A binder to this site on the gammaproteobacterial ethylbenzene dioxygenase ferredoxin subunit faces a mixed chemical problem: strands rich in aliphatic and aromatic side chains lie beside charged and polar residues. Covering the nonpolar surface risks stripping water from polar groups that then need new partners.

Target sequence: MTEAAEKNDLAFLCDASEPVEGEGFRVELPNFPALAVFKYDDKFFVIDDKCSHGNASLCDGDVDGCEVECPFHAGAFNFMTGEPTAAPCTVPVRTYEARVVEGKLYMVI

Starting nanobody (VHH): QVQLQESGGGLVQAGGSLRLSCATSTHINTFAMMAWFRQAPGKEREFVAVLIWFGSSTDYANSVKNRFTISRDNAKNTVYLQMNSLKPEDTAVYYCAASHFLRRDYSASYIDNWGQGTQVTVSS

The two are predicted to dock like this:
Amino acid sequence: MTEAAEKNDLAFLCDASEPVEGEGFRVELPNFPALAVFKYDDKFFVIDDKCSHGNASLCDGDVDGCEVECPFHAGAFNFMTGEPTAAPCTVPVRTYEARVVEGKLYMVI
Amino acid sequence: QVQLQESGGGLVQAGGSLRLSCATSTHINTFAMMAWFRQAPGKEREFVAVLIWFGSSTDYANSVKNRFTISRDNAKNTVYLQMNSLKPEDTAVYYCAASHFLRRDYSASYIDNWGQGTQVTVSS
């Protein structure tokens, strides 16, 4: 029902063809923290781009399966859940619900 | 970076019609929504109409419902506001707005791109 979609606050992120499996895709929105978009198993996952351990961009980290390494030393997160998967990262990063509509990627805010 | 250019304003008698246009410098489907706002002298800028990109959904302020119609032409990267049955209280500067964000209250605070405005004057 289109009315349910219209009741949610949404943000446009990018064309759904832009993120590539195996690497992060950075999105910067006006007056919003930078976001990292990951594609995995034909689904999209959106998290804060800033590593919770330090001032690092997760989009620049190595991707292995559903995990992304923090580029500044040994930390990792599951980008589907935001949970840290390797020390020294211990604090989850925020995740956002992704939606694809008509070939465009949005997130629920 | 994104530029919005309104046109089509002017002077019109009560009961008349005008069509406003808003051309964008980028493809209009790169936004979550495009909207029209208006501001009368001494008043705050108020919501008029919105076009939500996906689903081609539209919504209107109660004061203009059934008189105004928002529409788009994707090939021309242009959004229109058809204003019929105009009243003196519709006199205002009309602003085109676009945003990567869609809030269901259509708050002006979430608009990240504004046009310069076009004057609409409705004489009694």

Residues are numbered sequentially along each chain, not by an antibody scheme. All structures were computed, and every binding outcome was inferred from them rather than measured.

## Design 1: T30N

Binder Thr30, in CDR1, only grazed target Phe12. Carrying T30N, the binder was predicted to bind better than the starting nanobody, and it became the working design. Asn30 packed against target Phe12, which may have outweighed two lost contacts: binder Phe54 with target Tyr106, and a hydrogen bond from the binder's Gly55 backbone to target Glu102.

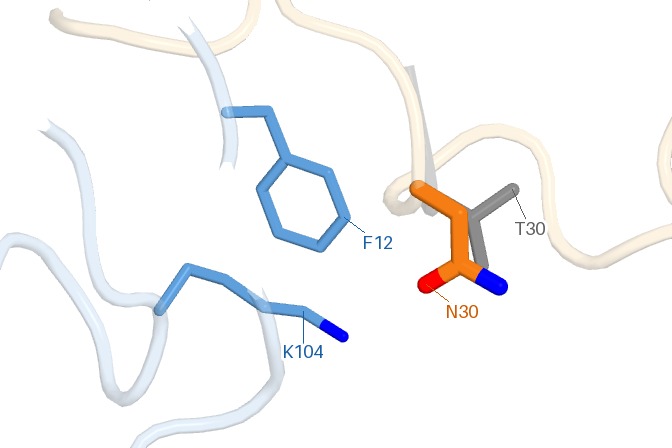
T30N, with the old side chain gray, the new one orange, and target Phe12 and Lys104 blue. In every panel, a dashed line is a polar contact in that particular model; the text goes by what most predictions agree on, which may be fewer bonds.

## Design 2: N29R

Binder Asn29, also in CDR1, lightly touched target Phe12 and Lys104. According to the prediction, the N29R variant bound far worse than the working design. No reliable pose emerged, so contacts could not explain the loss.

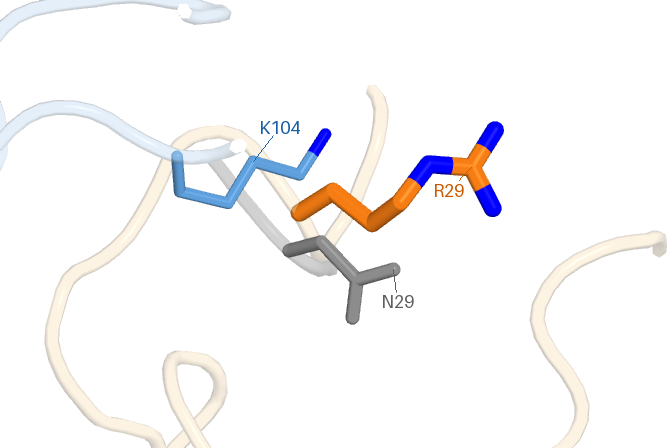
N29R beside target Lys104.

## Design 3: Y106I

The binder's Tyr106, in CDR3, had no persistent target contact. For Y106I, the predicted outcome was a loss of affinity. Isoleucine made no steady contact either, so the cause may have been indirect, perhaps a change in loop shape.

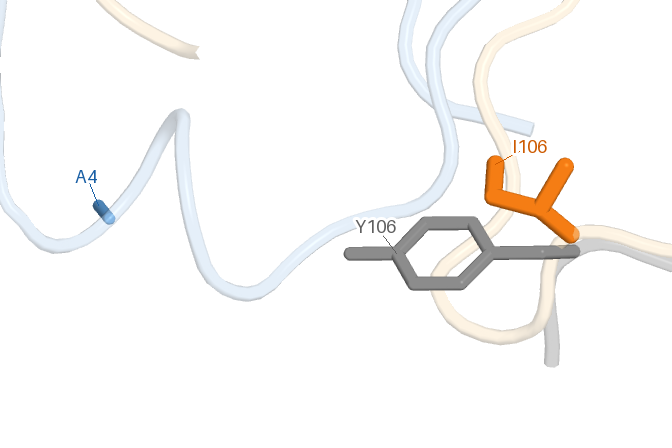
Binder Y106I with target Ala4.

## Design 4: H100Y

Binder His100, in CDR3, formed a backbone-to-backbone hydrogen bond with target Phe12 and rested against target Leu29 and Pro30. Under H100Y, predicted affinity held about steady, and the substitution was not kept. Tyrosine retained the bond and the Pro30 contact while trading packing on Leu29 for Phe12, apparently an even exchange.

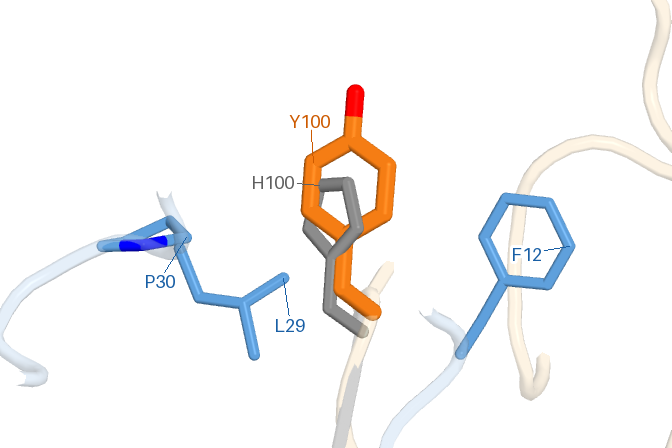
H100Y among target Phe12, Leu29 and Pro30.

## Design 5: L102I

The backbone of binder Leu102, in CDR3, hydrogen-bonded to that of target Leu10. Computationally, the L102I binder compared very unfavorably with the working design. It could not be placed with confidence. Isoleucine branches next to the main chain and may have disturbed the backbone pairing.

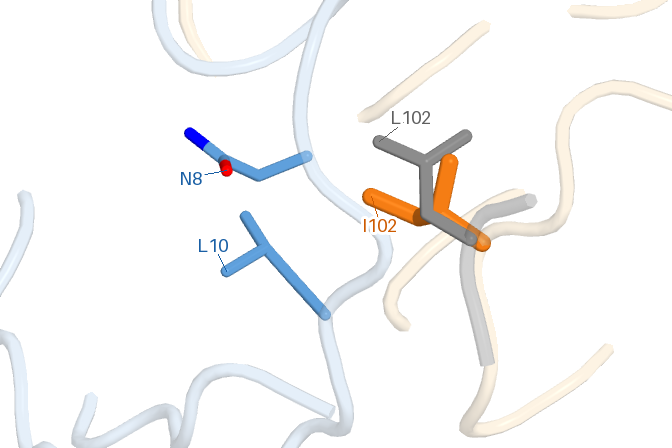
L102I near target Asn8 and Leu10.

## Design 6: A32Y/D59Y/R103W

Binder Ala32 (CDR1) brushed target Leu10, Phe12 and Tyr106, binder Asp59 (CDR2) had no steady contact, and binder Arg103 (CDR3) packed and formed a salt bridge with target Asp9. Carrying A32Y/D59Y/R103W, the binder was severely impaired in predicted binding and had no dependable pose. Crowding at position 32 or removal of the salt bridge could have contributed, but the effects could not be separated.

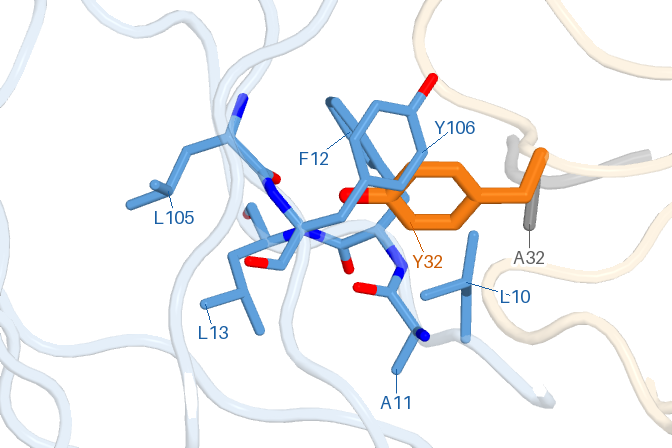
A32Y laid onto the earlier design's pose, near target Leu10, Phe12 and Tyr106.

## Design 7: F54P

Binder Phe54, in CDR2, lay against target Leu10 and Val101. The F54P variant was predicted to bind better and became the working design. Proline kept both contacts and added target Tyr106. Its compact ring probably fitted this nonpolar patch more closely, and may also have stiffened the loop.

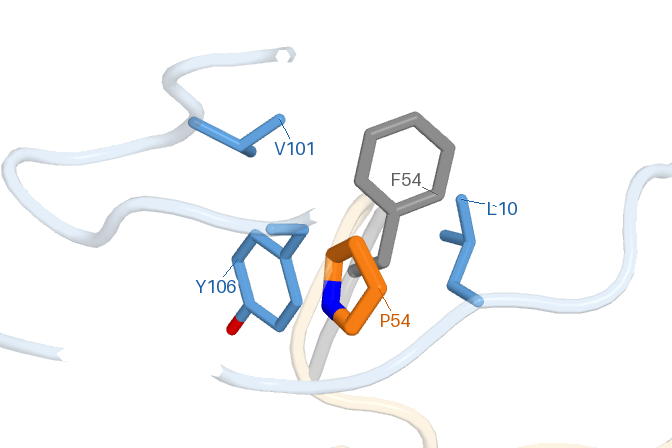
F54P against target Leu10, Val101 and Tyr106.

## Design 8: P54L

Binder Pro54 contacted target Leu10, Val101 and Tyr106. The prediction for P54L was a large loss of affinity. Leucine, like the phenylalanine that proline had replaced, reached only Leu10 and Val101, suggesting that shape or backbone restraint mattered beyond hydrophobicity.

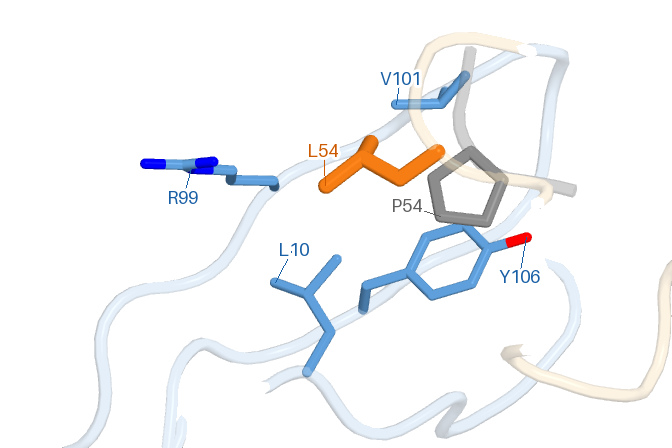
P54L with target Leu10, Arg99, Val101 and Tyr106.

## Design 9: D112E

Binder Asp112, in CDR3, leaned on target Pro30. Under D112E, modelled affinity was essentially unchanged, and the working design kept aspartate. Glutamate made the same contact with the same charge, so its extra methylene seemed to add little.

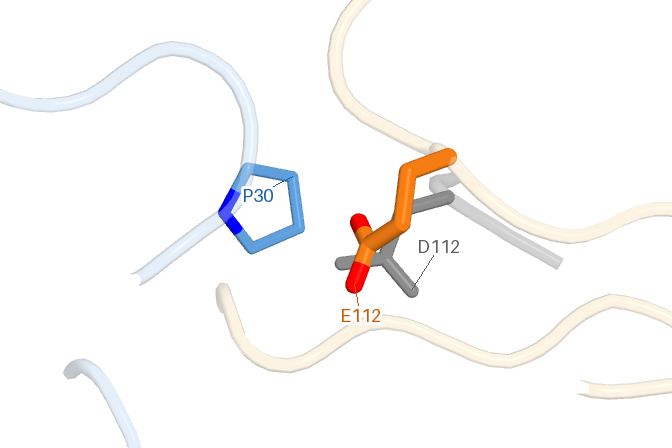
D112E beside target Pro30.

## Design 10: N29F/A32S/S56N

All three binder residues made only marginal contacts: Asn29 with target Phe12 and Lys104, Ala32 with target Leu10, Phe12 and Tyr106, and Ser56 (CDR2) with target Glu102. Computationally, N29F/A32S/S56N bound less favorably than the working design. Phe29 packed against target Lys104, Ser32 hydrogen-bonded to the target's Phe12 backbone, and Asn56 found no steady partner. A hydrogen bond that binder Asn30 made to target Lys104 in the working design disappeared, a possible cost, though this design alone could not assign responsibility.

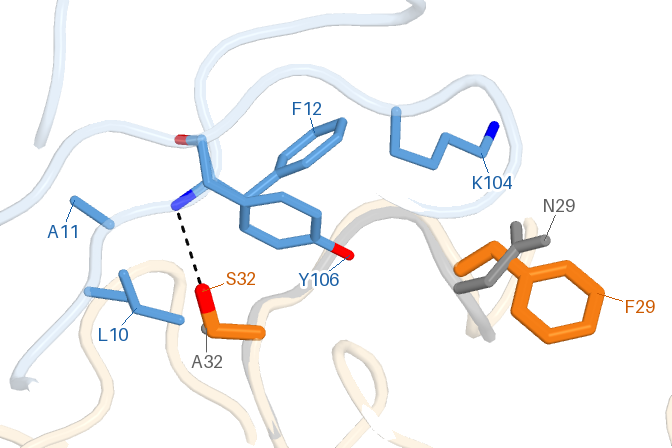
A32S and N29F with target Leu10, Phe12, Lys104 and Tyr106.

## Design 11: A32S

This substitution changed only binder Ala32, which skimmed target Leu10, Phe12 and Tyr106. Carrying A32S, the binder was impaired in predicted binding, although serine again bonded to the target's Phe12 backbone. Desolvating a hydroxyl among nonpolar neighbors may have cost more than the bond returned, here and in the preceding design.

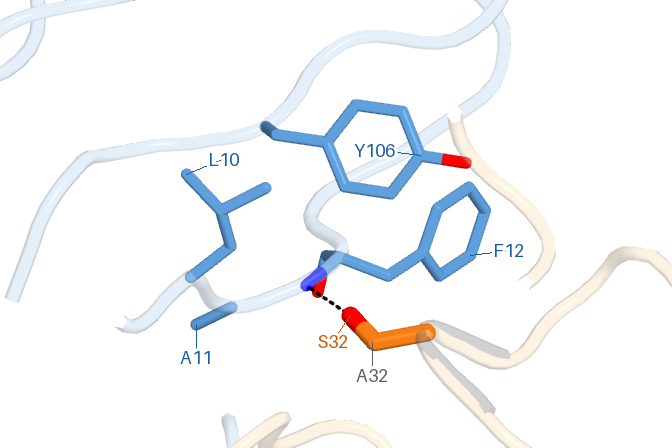
A32S near target Leu10, Ala11, Phe12 and Tyr106.

## Design 12: H100I

Binder His100 paired its backbone with that of target Phe12 and touched target Leu29. According to the prediction, the H100I variant bound far worse than the working design, and its pose was uncertain. Since tyrosine was tolerated, the position may suit a flat ring better than a β-branched side chain.

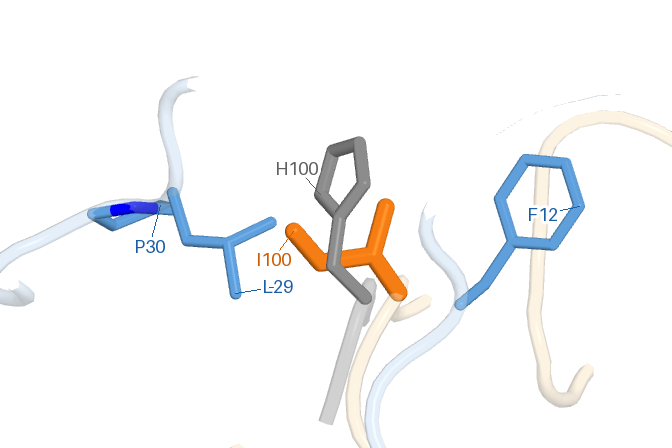
H100I among target Phe12, Leu29 and Pro30.

## Design 13: P54R

Binder Pro54 sat on target Leu10, Val101 and Tyr106. For P54R, the predicted outcome was a steep loss of affinity, without a trustworthy pose. A long, flexible, charged side chain was probably a poor match for this nonpolar patch.

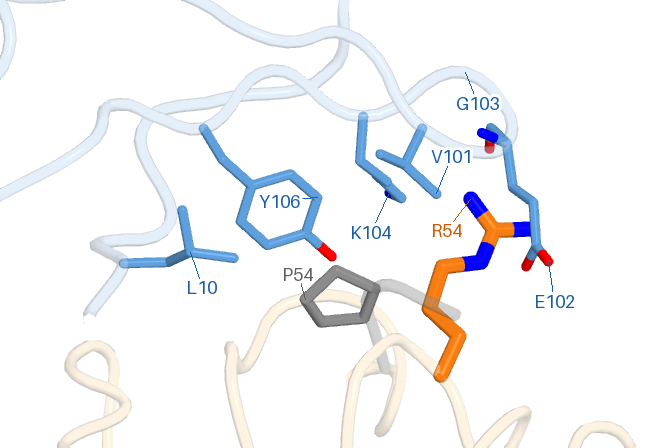
P54R laid onto the earlier design's pose, near target Leu10, Val101 and Tyr106.

## Design 14: N29R/R104Y/D112E

Binder Asn29 grazed target Phe12 and Lys104, and binder Asp112 touched target Pro30. Binder Arg104 (CDR3) packed against target Lys7, hydrogen-bonded to the target's Asn8 backbone, and bonded through its own backbone to target Asp9. Under N29R/R104Y/D112E, predicted affinity rose, and all three substitutions entered the working design.

Arg29 formed a salt bridge with target Glu102, hydrogen-bonded to that residue's backbone and lay against target Lys104. Tyr104 kept the Asp9 bond, lost the Asn8 bond and packed against target Lys7 and Asn8, while Glu112 still touched target Pro30. Alone, D112E had been neutral and N29R strongly unfavorable, though the latter was tested before F54P. The effect of Arg29 therefore seemed to depend on context, and no single substitution could be credited.

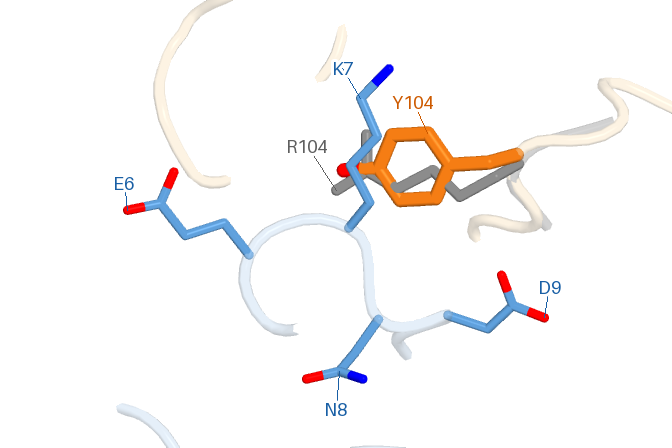
R104Y alongside target Glu6, Lys7, Asn8 and Asp9.

## Design 15: L102Y

Binder Leu102 shared a main-chain hydrogen bond with target Leu10. Computationally, the L102Y binder fared much worse than the working design. Tyrosine kept that bond, added one to the target's Glu6 backbone, and packed against target Glu6, Asn8 and Leu10. Binder Ile52 and Asp59 gained contacts with target Glu6 and Ala5, respectively, while binder Tyr104 lost target Asn8. These changes, mostly gains, did not explain the result.

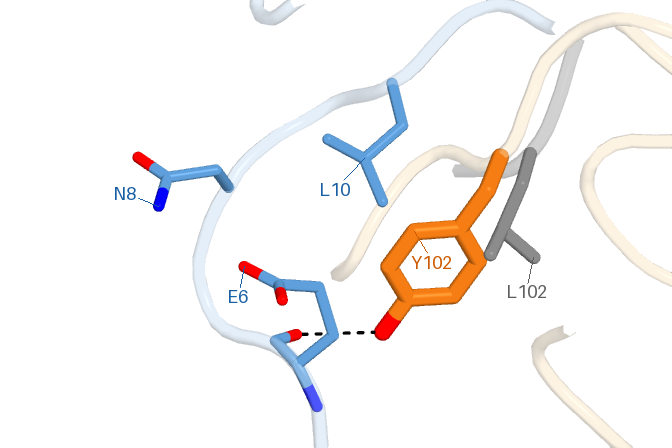
L102Y with target Glu6, Asn8 and Leu10.

## Design 16: R103G

Binder Arg103 lay against target Asp9 and formed a salt bridge with it. Carrying R103G, the binder was greatly impaired in predicted binding and lacked a reliable pose. Glycine offers neither charge nor side-chain packing, and may also have loosened CDR3.

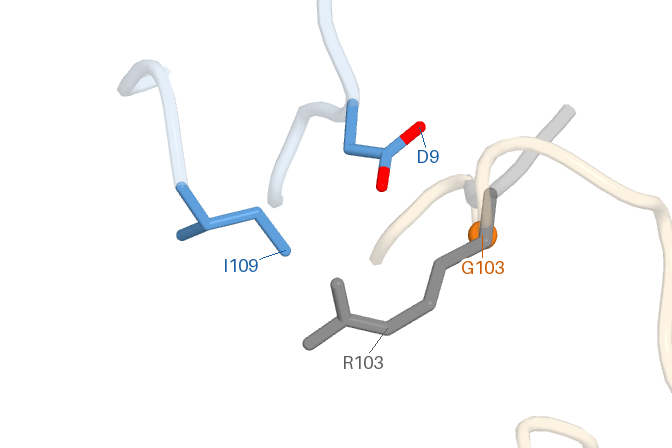
R103G laid onto the earlier design's pose, with target Asp9 and Ile109.

## Design 17: R103E

This substitution reversed the charge of binder Arg103, the salt-bridge partner of target Asp9. The R103E variant was predicted to bind far worse than the working design and could not be positioned confidently. Repulsion was plausible, but the glycine result suggested that losing arginine was costly in itself.

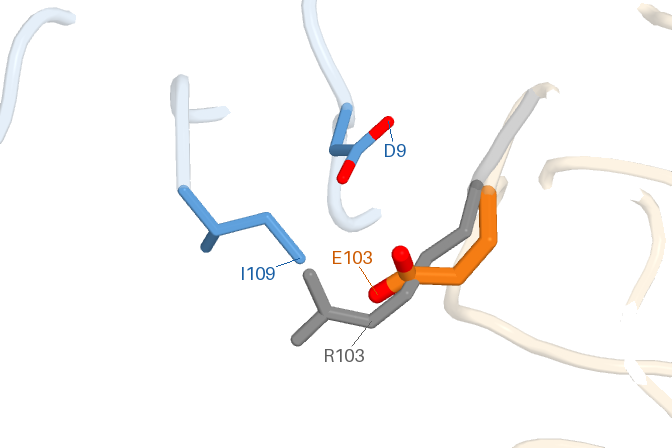
R103E with target Asp9 and Ile109.

## The resulting interface

The best design carried N29R/T30N/F54P/R104Y/D112E. It was predicted to bind far better than the starting nanobody, with moderate confidence in the modelled interface.

Final sequence: QVQLQESGGGLVQAGGSLRLSCATSTHIRNFAMMAWFRQAPGKEREFVAVLIWPGSSTDYANSVKNRFTISRDNAKNTVYLQMNSLKPEDTAVYYCAASHFLRYDYSASYIENWGQGTQVTVSS

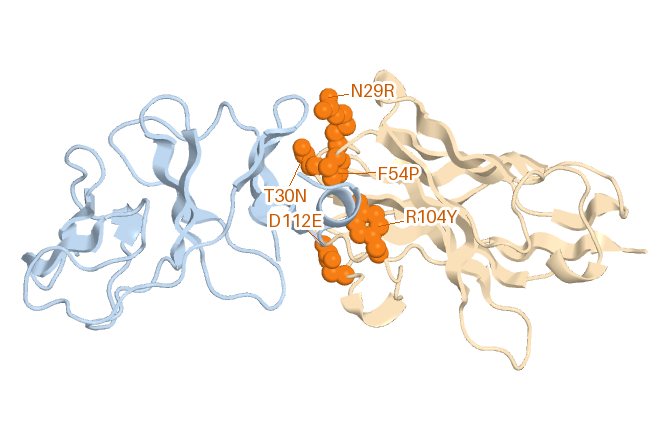
The final complex, with the target pale blue, the binder pale orange and side chains that differ from the start as orange spheres.

The predictions favored a CDR3 whose backbone pairs with target Phe12 and Leu10, using histidine or tyrosine at binder position 100 and leucine at 102. Between them, binder Phe101, which was never varied, covered target Ala11, Leu29, Pro30 and Phe32. Arginine was preferred at binder position 103, opposite target Asp9, while either acidic residue served at 112.

Elsewhere on the binder, the predictions favored proline at 54 for the nonpolar patch, asparagine at 30 against target Phe12, and a small nonpolar alanine at 32. Binder Arg29 and Tyr104 were supported only in combination. They disfavored isoleucine at binder positions 100, 102 and 106, tyrosine at 102, larger side chains at 54, a hydroxyl at 32 and removal of the positive charge at 103. Additional contacts alone did not ensure better predicted binding.